Designing a nanobody against a Staphylococcaceae phage protein

A glutamate sits partway along a helix of our target, a phage protein from Staphylococcaceae, with more acidic side chains one turn before it and a histidine one turn after. The starting nanobody lies against this helix and the nearby loops.

Target sequence: MNYFLAIFKGKETDIKIITETKVIDEKSVSVPSHNYVKSLAEEIIELSHQNNLFHNDIKGIGLNIDDPEHIGYNSVESLKNDMTSTFGFEAIIDNDYEDLLVQLMK

Starting nanobody: QLQLVESGGGLVQPGGSLRLSCAASGFDDDVLFYAWVRQPHGKGLEYIATIRGRNDKAYYSDSVKGRFTISRDNAKNTLYLQMNSLKPEDTAMYYCARLDGYTPPGEAYKGQGTQVTVSS

Predicted starting complex, target first:
Amino acid sequence: MNYFLAIFKGKETDIKIITETKVIDEKSVSVPSHNYVKSLAEEIIELSHQNNLFHNDIKGIGLNIDDPEHIGYNSVESLKNDMTSTFGFEAIIDNDYEDLLVQLMK
Amino acid sequence: QLQLVESGGGLVQPGGSLRLSCAASGFDDDVLFYAWVRQPHGKGLEYIATIRGRNDKAYYSDSVKGRFTISRDNAKNTLYLQMNSLKPEDTAMYYCARLDGYTPPGEAYKGQGTQVTVSS
């Protein structure tokens, strides 16, 4: 199963395509905070296309972020709603990286 | 309102070529990707080629890579799919689509499609 994973680090976000056992591909990208979800989508979707992976090949998306207000959201729920709408699956958001992975791959 | 009209399909022998066109009413600067999607008879829809709206970089599924080429002409508001070395398994209805997010192929806005039939 292939998953999108994003790790917010401030000026940059680490994006990855992962399986239960390995990282397929990854890069660090500059994602603007004022249009974060759509800008993230463009970058992570391109990474998947570079690996010949399309929507039917991806099972979920996770975002590791301490505070949604850093990217202009009042709550985790509003961010989750925008990500879910943009990516087409229920987004998993958690500030703890290991808990995020457990939820994403459940 | 966005209008998408596919054309250029037809009957072709294995090993042949076709060029599909998608006339659009306009290309938006905020679109993430444009795409070709196909549906073999009795099967699900699949993305086969995408082109990034920002820089026209193209990507392909493994089933068509090396044989098909996606391109666009912004002056004519037209998306193209050049299909070479066609195989019987390429027989499908072909649609163009735009991606404003990560959209399942069945939910993407697309035209009515153009049929490609590869048969000896």

That glutamate is the target's E46. Numbering runs sequentially along each chain and follows no antibody scheme. Every structure and every shift in binding here comes from computation, not measurement. Each round alters the best design so far, called the parent.

1. T103N replaces a binder threonine that only grazes the target's H55. Would this variant outcompete the starting design? Yes, it is predicted to, and it becomes the parent. The asparagine brushes target H55 and F87, while binder Y47 settles against H55 and binder Y102 gains a hydrogen bond to the backbone of target I58. The benefit may come from seating these other residues better.

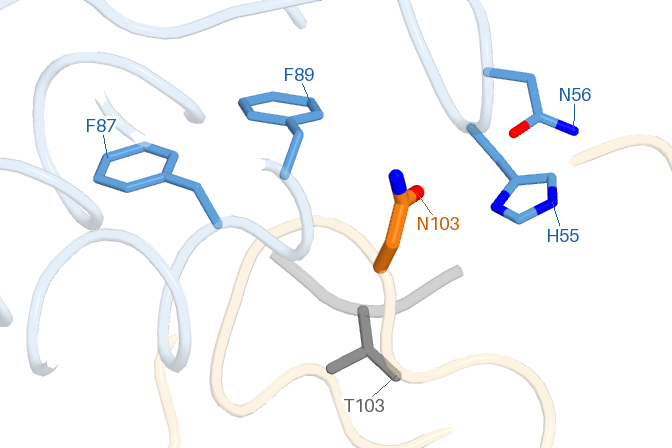
T103N near target H55, N56, F87 and F89, with the old side chain gray, the new one orange and the target's residues blue. Throughout, dashed lines are the polar contacts of just the one model drawn; some don't hold up in repeat predictions, and the text doesn't count them.

2. L32I/G101S changes a leucine resting on target K38, A41 and E42, and a glycine just reaching target I45 and T86. Does the pair damage binding? It does: predicted binding suffers badly, and the parent stays. No reliable bound arrangement emerges. Isoleucine may fit the helix poorly, or the loop may need glycine's flexibility.

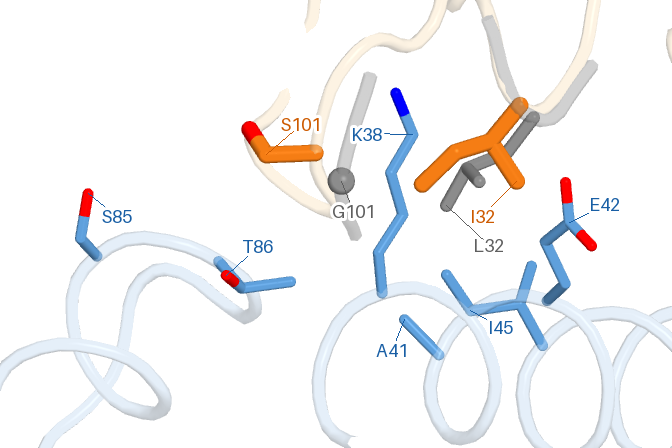
L32I/G101S with target K38, A41, E42, I45, S85 and T86.

3. D29S/D56G/K57S removes two aspartates with no lasting target contact and a lysine that skims target E46. Is this a gain-of-affinity combination? Yes, computed affinity improves, and all three substitutions carry forward. The new S57 still only skims E46 and the other two remain out of contact, so the contacts don't explain the gain.

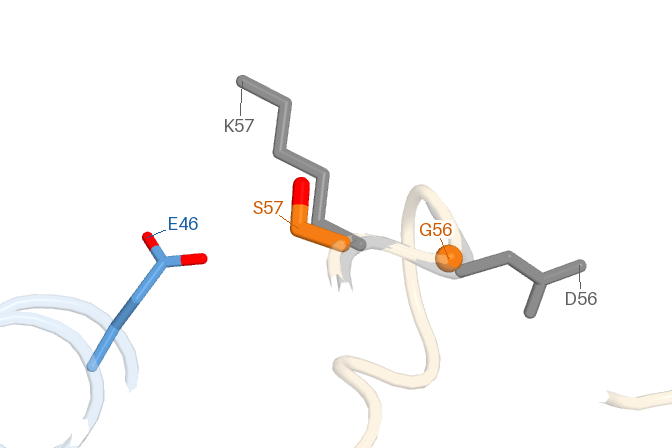
K57S and D56G with target E46.

4. L32D/T50S/N103Y alters the leucine on target K38, A41 and E42, a threonine that hydrogen-bonds to target H49 and leans on H49 and F54, and an asparagine brushing target H55, F87 and G88. Is it positive, negative or null for affinity? Strongly negative, by prediction, so it is dropped. D32 hardly reaches the helix, S50 keeps the hydrogen bond without the packing, and Y103 makes only glancing contacts. Binder D100 gains a salt bridge to target K38, but lost nonpolar contact and an acid near target E42 plausibly outweigh it.

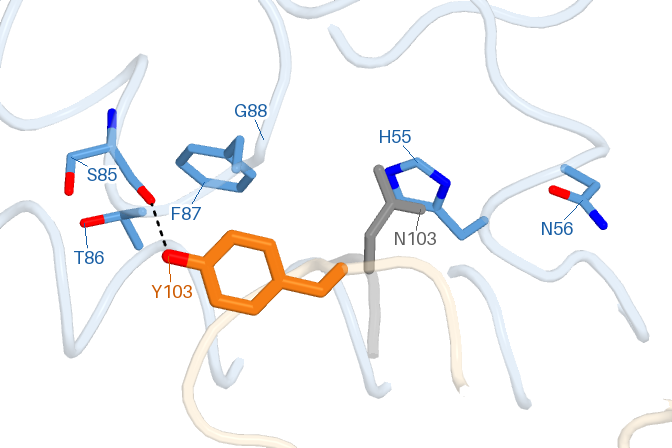
N103Y with target H55, N56, S85, T86, F87 and G88.

5. Y34F takes the hydroxyl off a binder tyrosine that has no stable contact with the target. Does the variant retain, exceed or fall short of the parent's binding? It falls short in the model and is set aside. Phenylalanine makes no stable contact either, so the hydroxyl may matter within the nanobody itself.

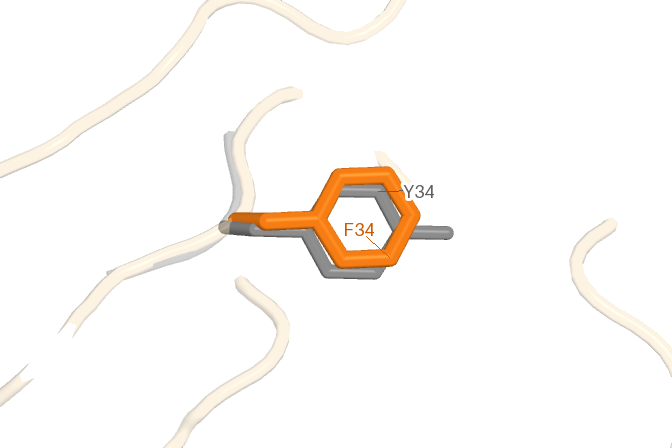
Y34F, with no target residue close enough to draw.

6. F33L/N103L replaces a ring lying across target I45, E46 and H49, along with the asparagine near target H55, F87 and G88. Would this variant lose grip? Yes, its grip is expected to loosen greatly, and the parent stands. The complex cannot be modelled with confidence. Leucine may cover the helix less well than a flat ring, though N103L could also be responsible.

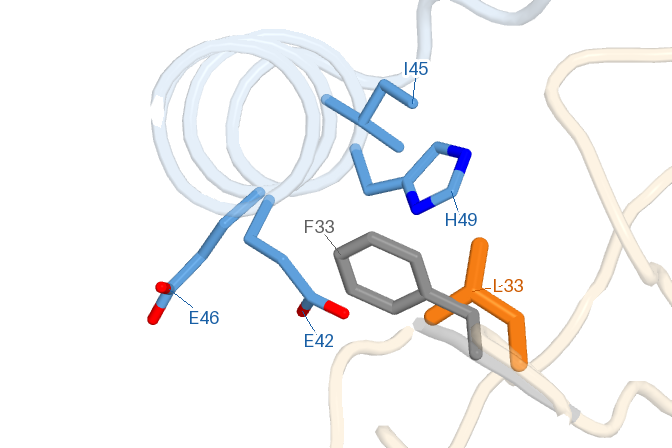
F33L with target E42, I45, E46 and H49.

7. A58T/E107K changes two binder residues, neither in steady contact with the target. Would the variant outcompete the parent? Yes, the prediction says it would, and both substitutions are kept. Neither new side chain engages the target, leaving the gain unexplained by contacts. Swapping an acid for a base might suit this acidic target at long range, but E107K is not tested alone.

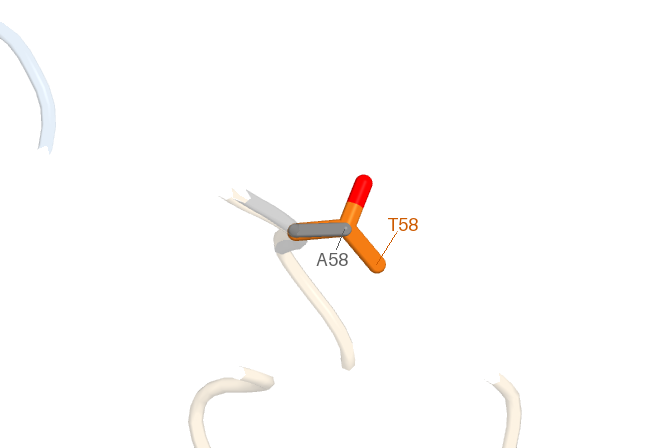
A58T, with no target residue near enough to show.

8. R52K/R54K/Y59S alters binder R52, which forms salt bridges with target E42, E43 and E46, and binder R54, which pairs with E42. It also removes a tyrosine that hydrogen-bonds to E46 and lies along target E46, H49 and Q50. Does this harm binding? It does, severely in the prediction, and the set is discarded. No dependable pose is found even though the charges are preserved, suggesting that arginine's shape, the tyrosine's contacts or both matter.

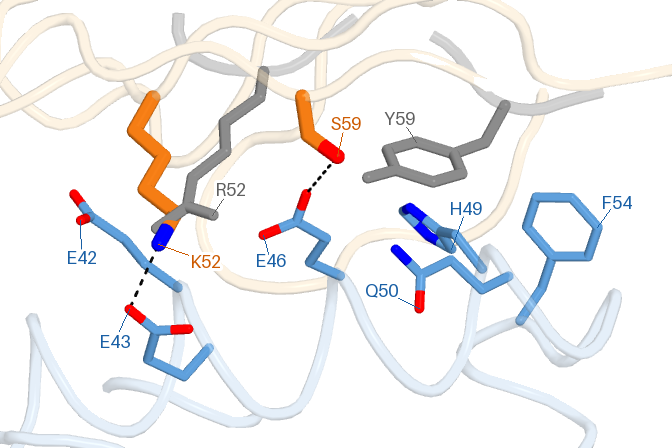
R52K and Y59S with target E42, E43, E46, H49, Q50 and F54.

9. G106D puts an acid in place of a binder glycine with no persistent target contact. Is it a gain-of-affinity substitution? No, it reduces predicted affinity, so glycine stays. The aspartate finds no partner on the target. Elsewhere, binder D62 loses its hydrogen bonds to target N52 and binder L32 leaves target A41, although binder L45 and K65 gain hydrogen bonds. A stiffer loop or the added negative charge may be to blame.

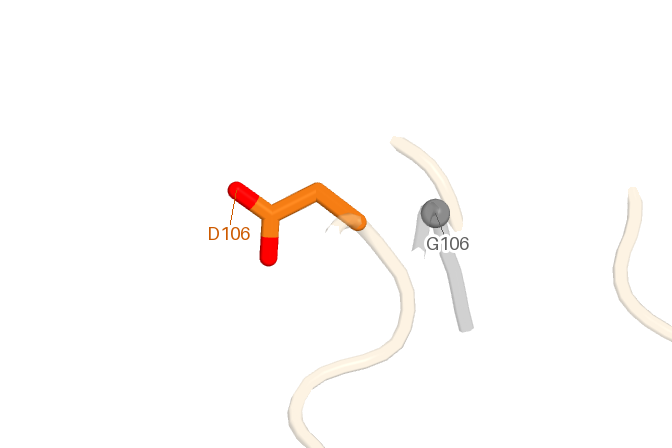
G106D, with no target residue within drawing distance.

10. L32N/R52H replaces the leucine, now resting on target A41 and E42, and the arginine bridging target E42, E43 and E46. How does it rate for affinity: positive, negative or null? The computed effect is heavily negative, and the parent remains. The model cannot place this nanobody confidently, perhaps because it gives up both nonpolar contact and charge pairing on one helix.

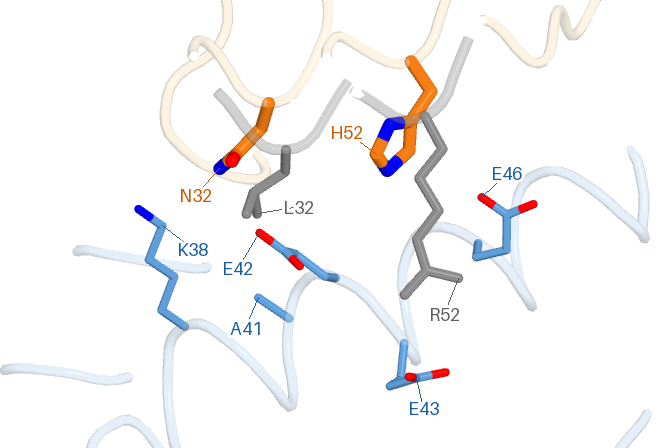
R52H and L32N with target K38, A41, E42, E43 and E46.

11. R54Q neutralizes the binder arginine paired with target E42. Does it match, beat or trail the parent? Its predicted binding trails, and it is not kept. Glutamine only grazes E42, binder D62 loses its backbone hydrogen bond to target N52, and binder P105 comes off target H55. The missing salt bridge is the simplest explanation.

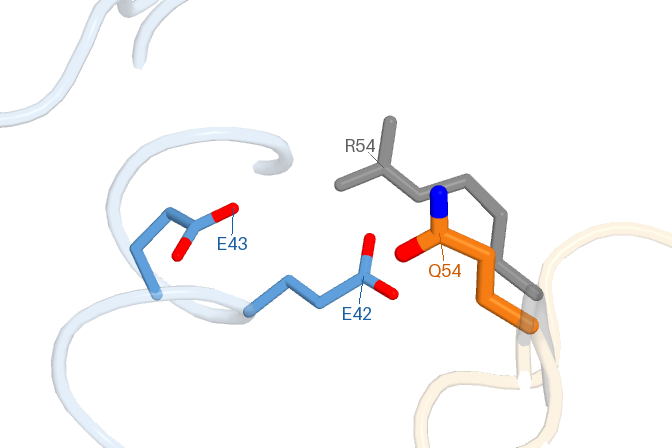
R54Q with target E42 and E43.

12. R52N/S57A changes the arginine spanning target E42, E43 and E46, plus a serine lightly touching E46. Would the variant lose its hold? Yes, its modelled hold weakens sharply, so the parent continues. The asparagine hydrogen-bonds to E46, while the alanine touches it as lightly as serine does. Lost salt bridges are the likely cost, since a short, neutral amide cannot replace them, though S57A may contribute.

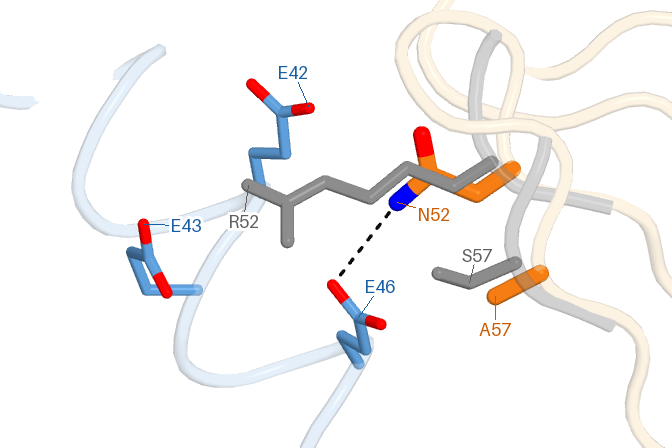
R52N/S57A with target E42, E43 and E46.

13. R52E reverses the charge of that same arginine among target E42, E43 and E46. Would it outcompete the parent? No, it is predicted to lose by a wide margin and is dropped. The new glutamate lies against E46, putting like charges together. Binder R54 picks up a salt bridge to E46, but that apparently cannot offset the repulsion and lost pairing.

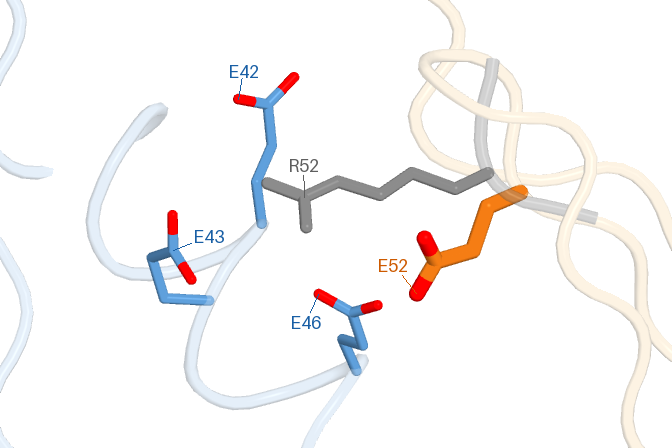
R52E with target E42, E43 and E46.

14. R52H, this time alone, puts histidine where arginine meets those glutamates. Does it damage binding? It does: computed binding suffers greatly, and arginine stays. Histidine rests on target E42 and hydrogen-bonds to it, but forms no salt bridges. Shorter and mostly uncharged, it probably cannot serve the whole acidic patch. This substitution could by itself account for round 10.

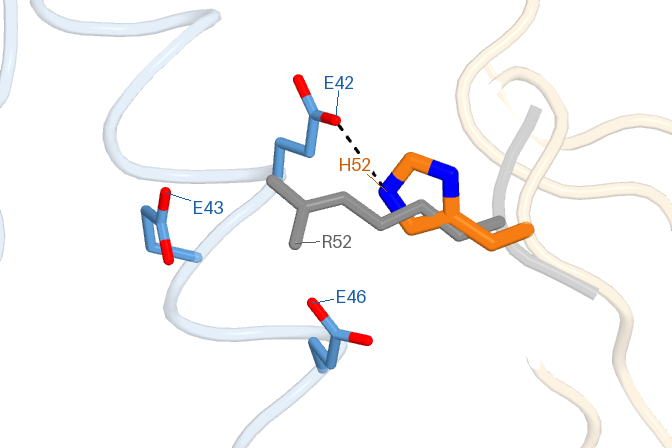
R52H with target E42, E43 and E46.

15. L32G/R52K removes the side chain on target A41 and E42 and puts lysine at the arginine's place among the glutamates. Does the pair gain affinity? No, predicted affinity falls steeply, and neither change is kept. No convincing complex emerges. Lysine may lack the broad hydrogen-bonding reach of arginine's guanidinium group, but losing the leucine could matter as much.

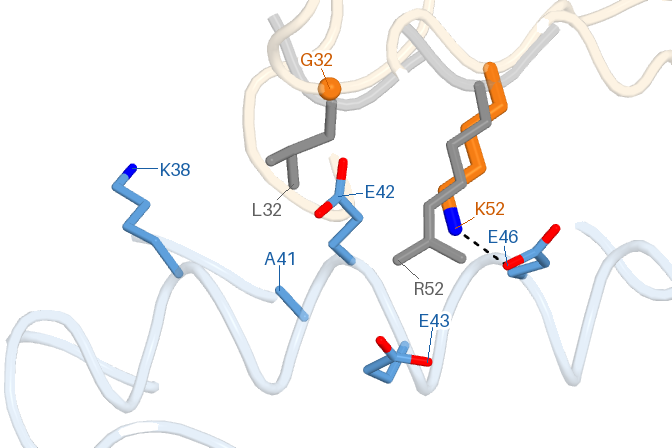
R52K and L32G with target K38, A41, E42, E43 and E46.

16. L32I/Y102G changes the leucine on target A41 and E42 and a tyrosine nestled among target F4, I45, I58, F87 and F89, hydrogen-bonded to the backbones of I58 and T86. Would the variant lose grip? Yes, the predicted loosening is large, and the parent holds. I32 still rests on E42, but G102 merely brushes T86. The nanobody shifts, breaking the salt bridges from binder R52 to target E43 and binder R54 to target E42. Emptying the hydrophobic pocket is the likeliest cause, although Y102G is not isolated.

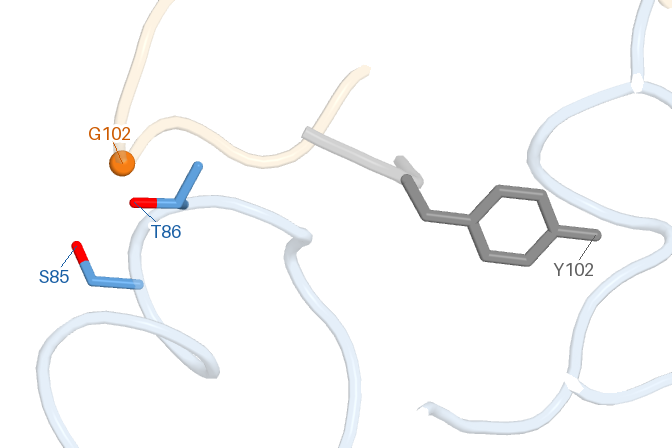
Y102G with target S85 and T86, the old binder laid onto the new pose.

The best design is the one from round 7, carrying D29S/D56G/K57S/A58T/T103N/E107K. It is predicted to bind far better than the start, and its interface is modelled with confidence.

Final nanobody: QLQLVESGGGLVQPGGSLRLSCAASGFDSDVLFYAWVRQPHGKGLEYIATIRGRNGSTYYSDSVKGRFTISRDNAKNTLYLQMNSLKPEDTAMYYCARLDGYNPPGKAYKGQGTQVTVSS

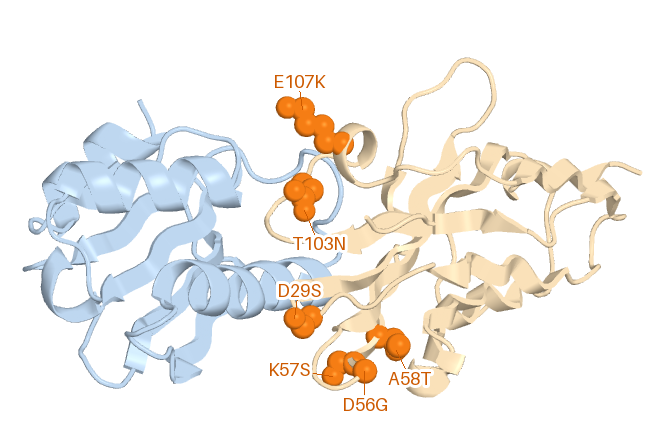
The whole final complex, with the target pale blue, the binder pale orange and side chains that differ from the start as orange spheres.

What does this target want? The predictions favor long, positive side chains facing its E42, E43 and E46. Arginine at binder position 52 has the strongest support, since histidine or glutamate alone brings a large predicted loss. Arginine at binder position 54 adds a smaller benefit.

They also favor keeping the binder's aromatic and nonpolar contacts: Y102 in the hydrophobic pocket, F33 and Y59 along the helix, L32 on target A41 and E42, and T50 both packing against and hydrogen-bonding to target H49. These residues are changed only in combinations, so their individual worth is less certain. Binder Y47, D62 and P105 extend the interface over the target loop bearing N52, F54 and H55.

The predicted gains all come from positions with little or no direct contact, yet Y34F and G106D show that such positions can carry a cost too. On balance, the predictions favor exploring the periphery while avoiding acidic or neutral replacements for the arginines, and smaller side chains where the binder's rings meet the target.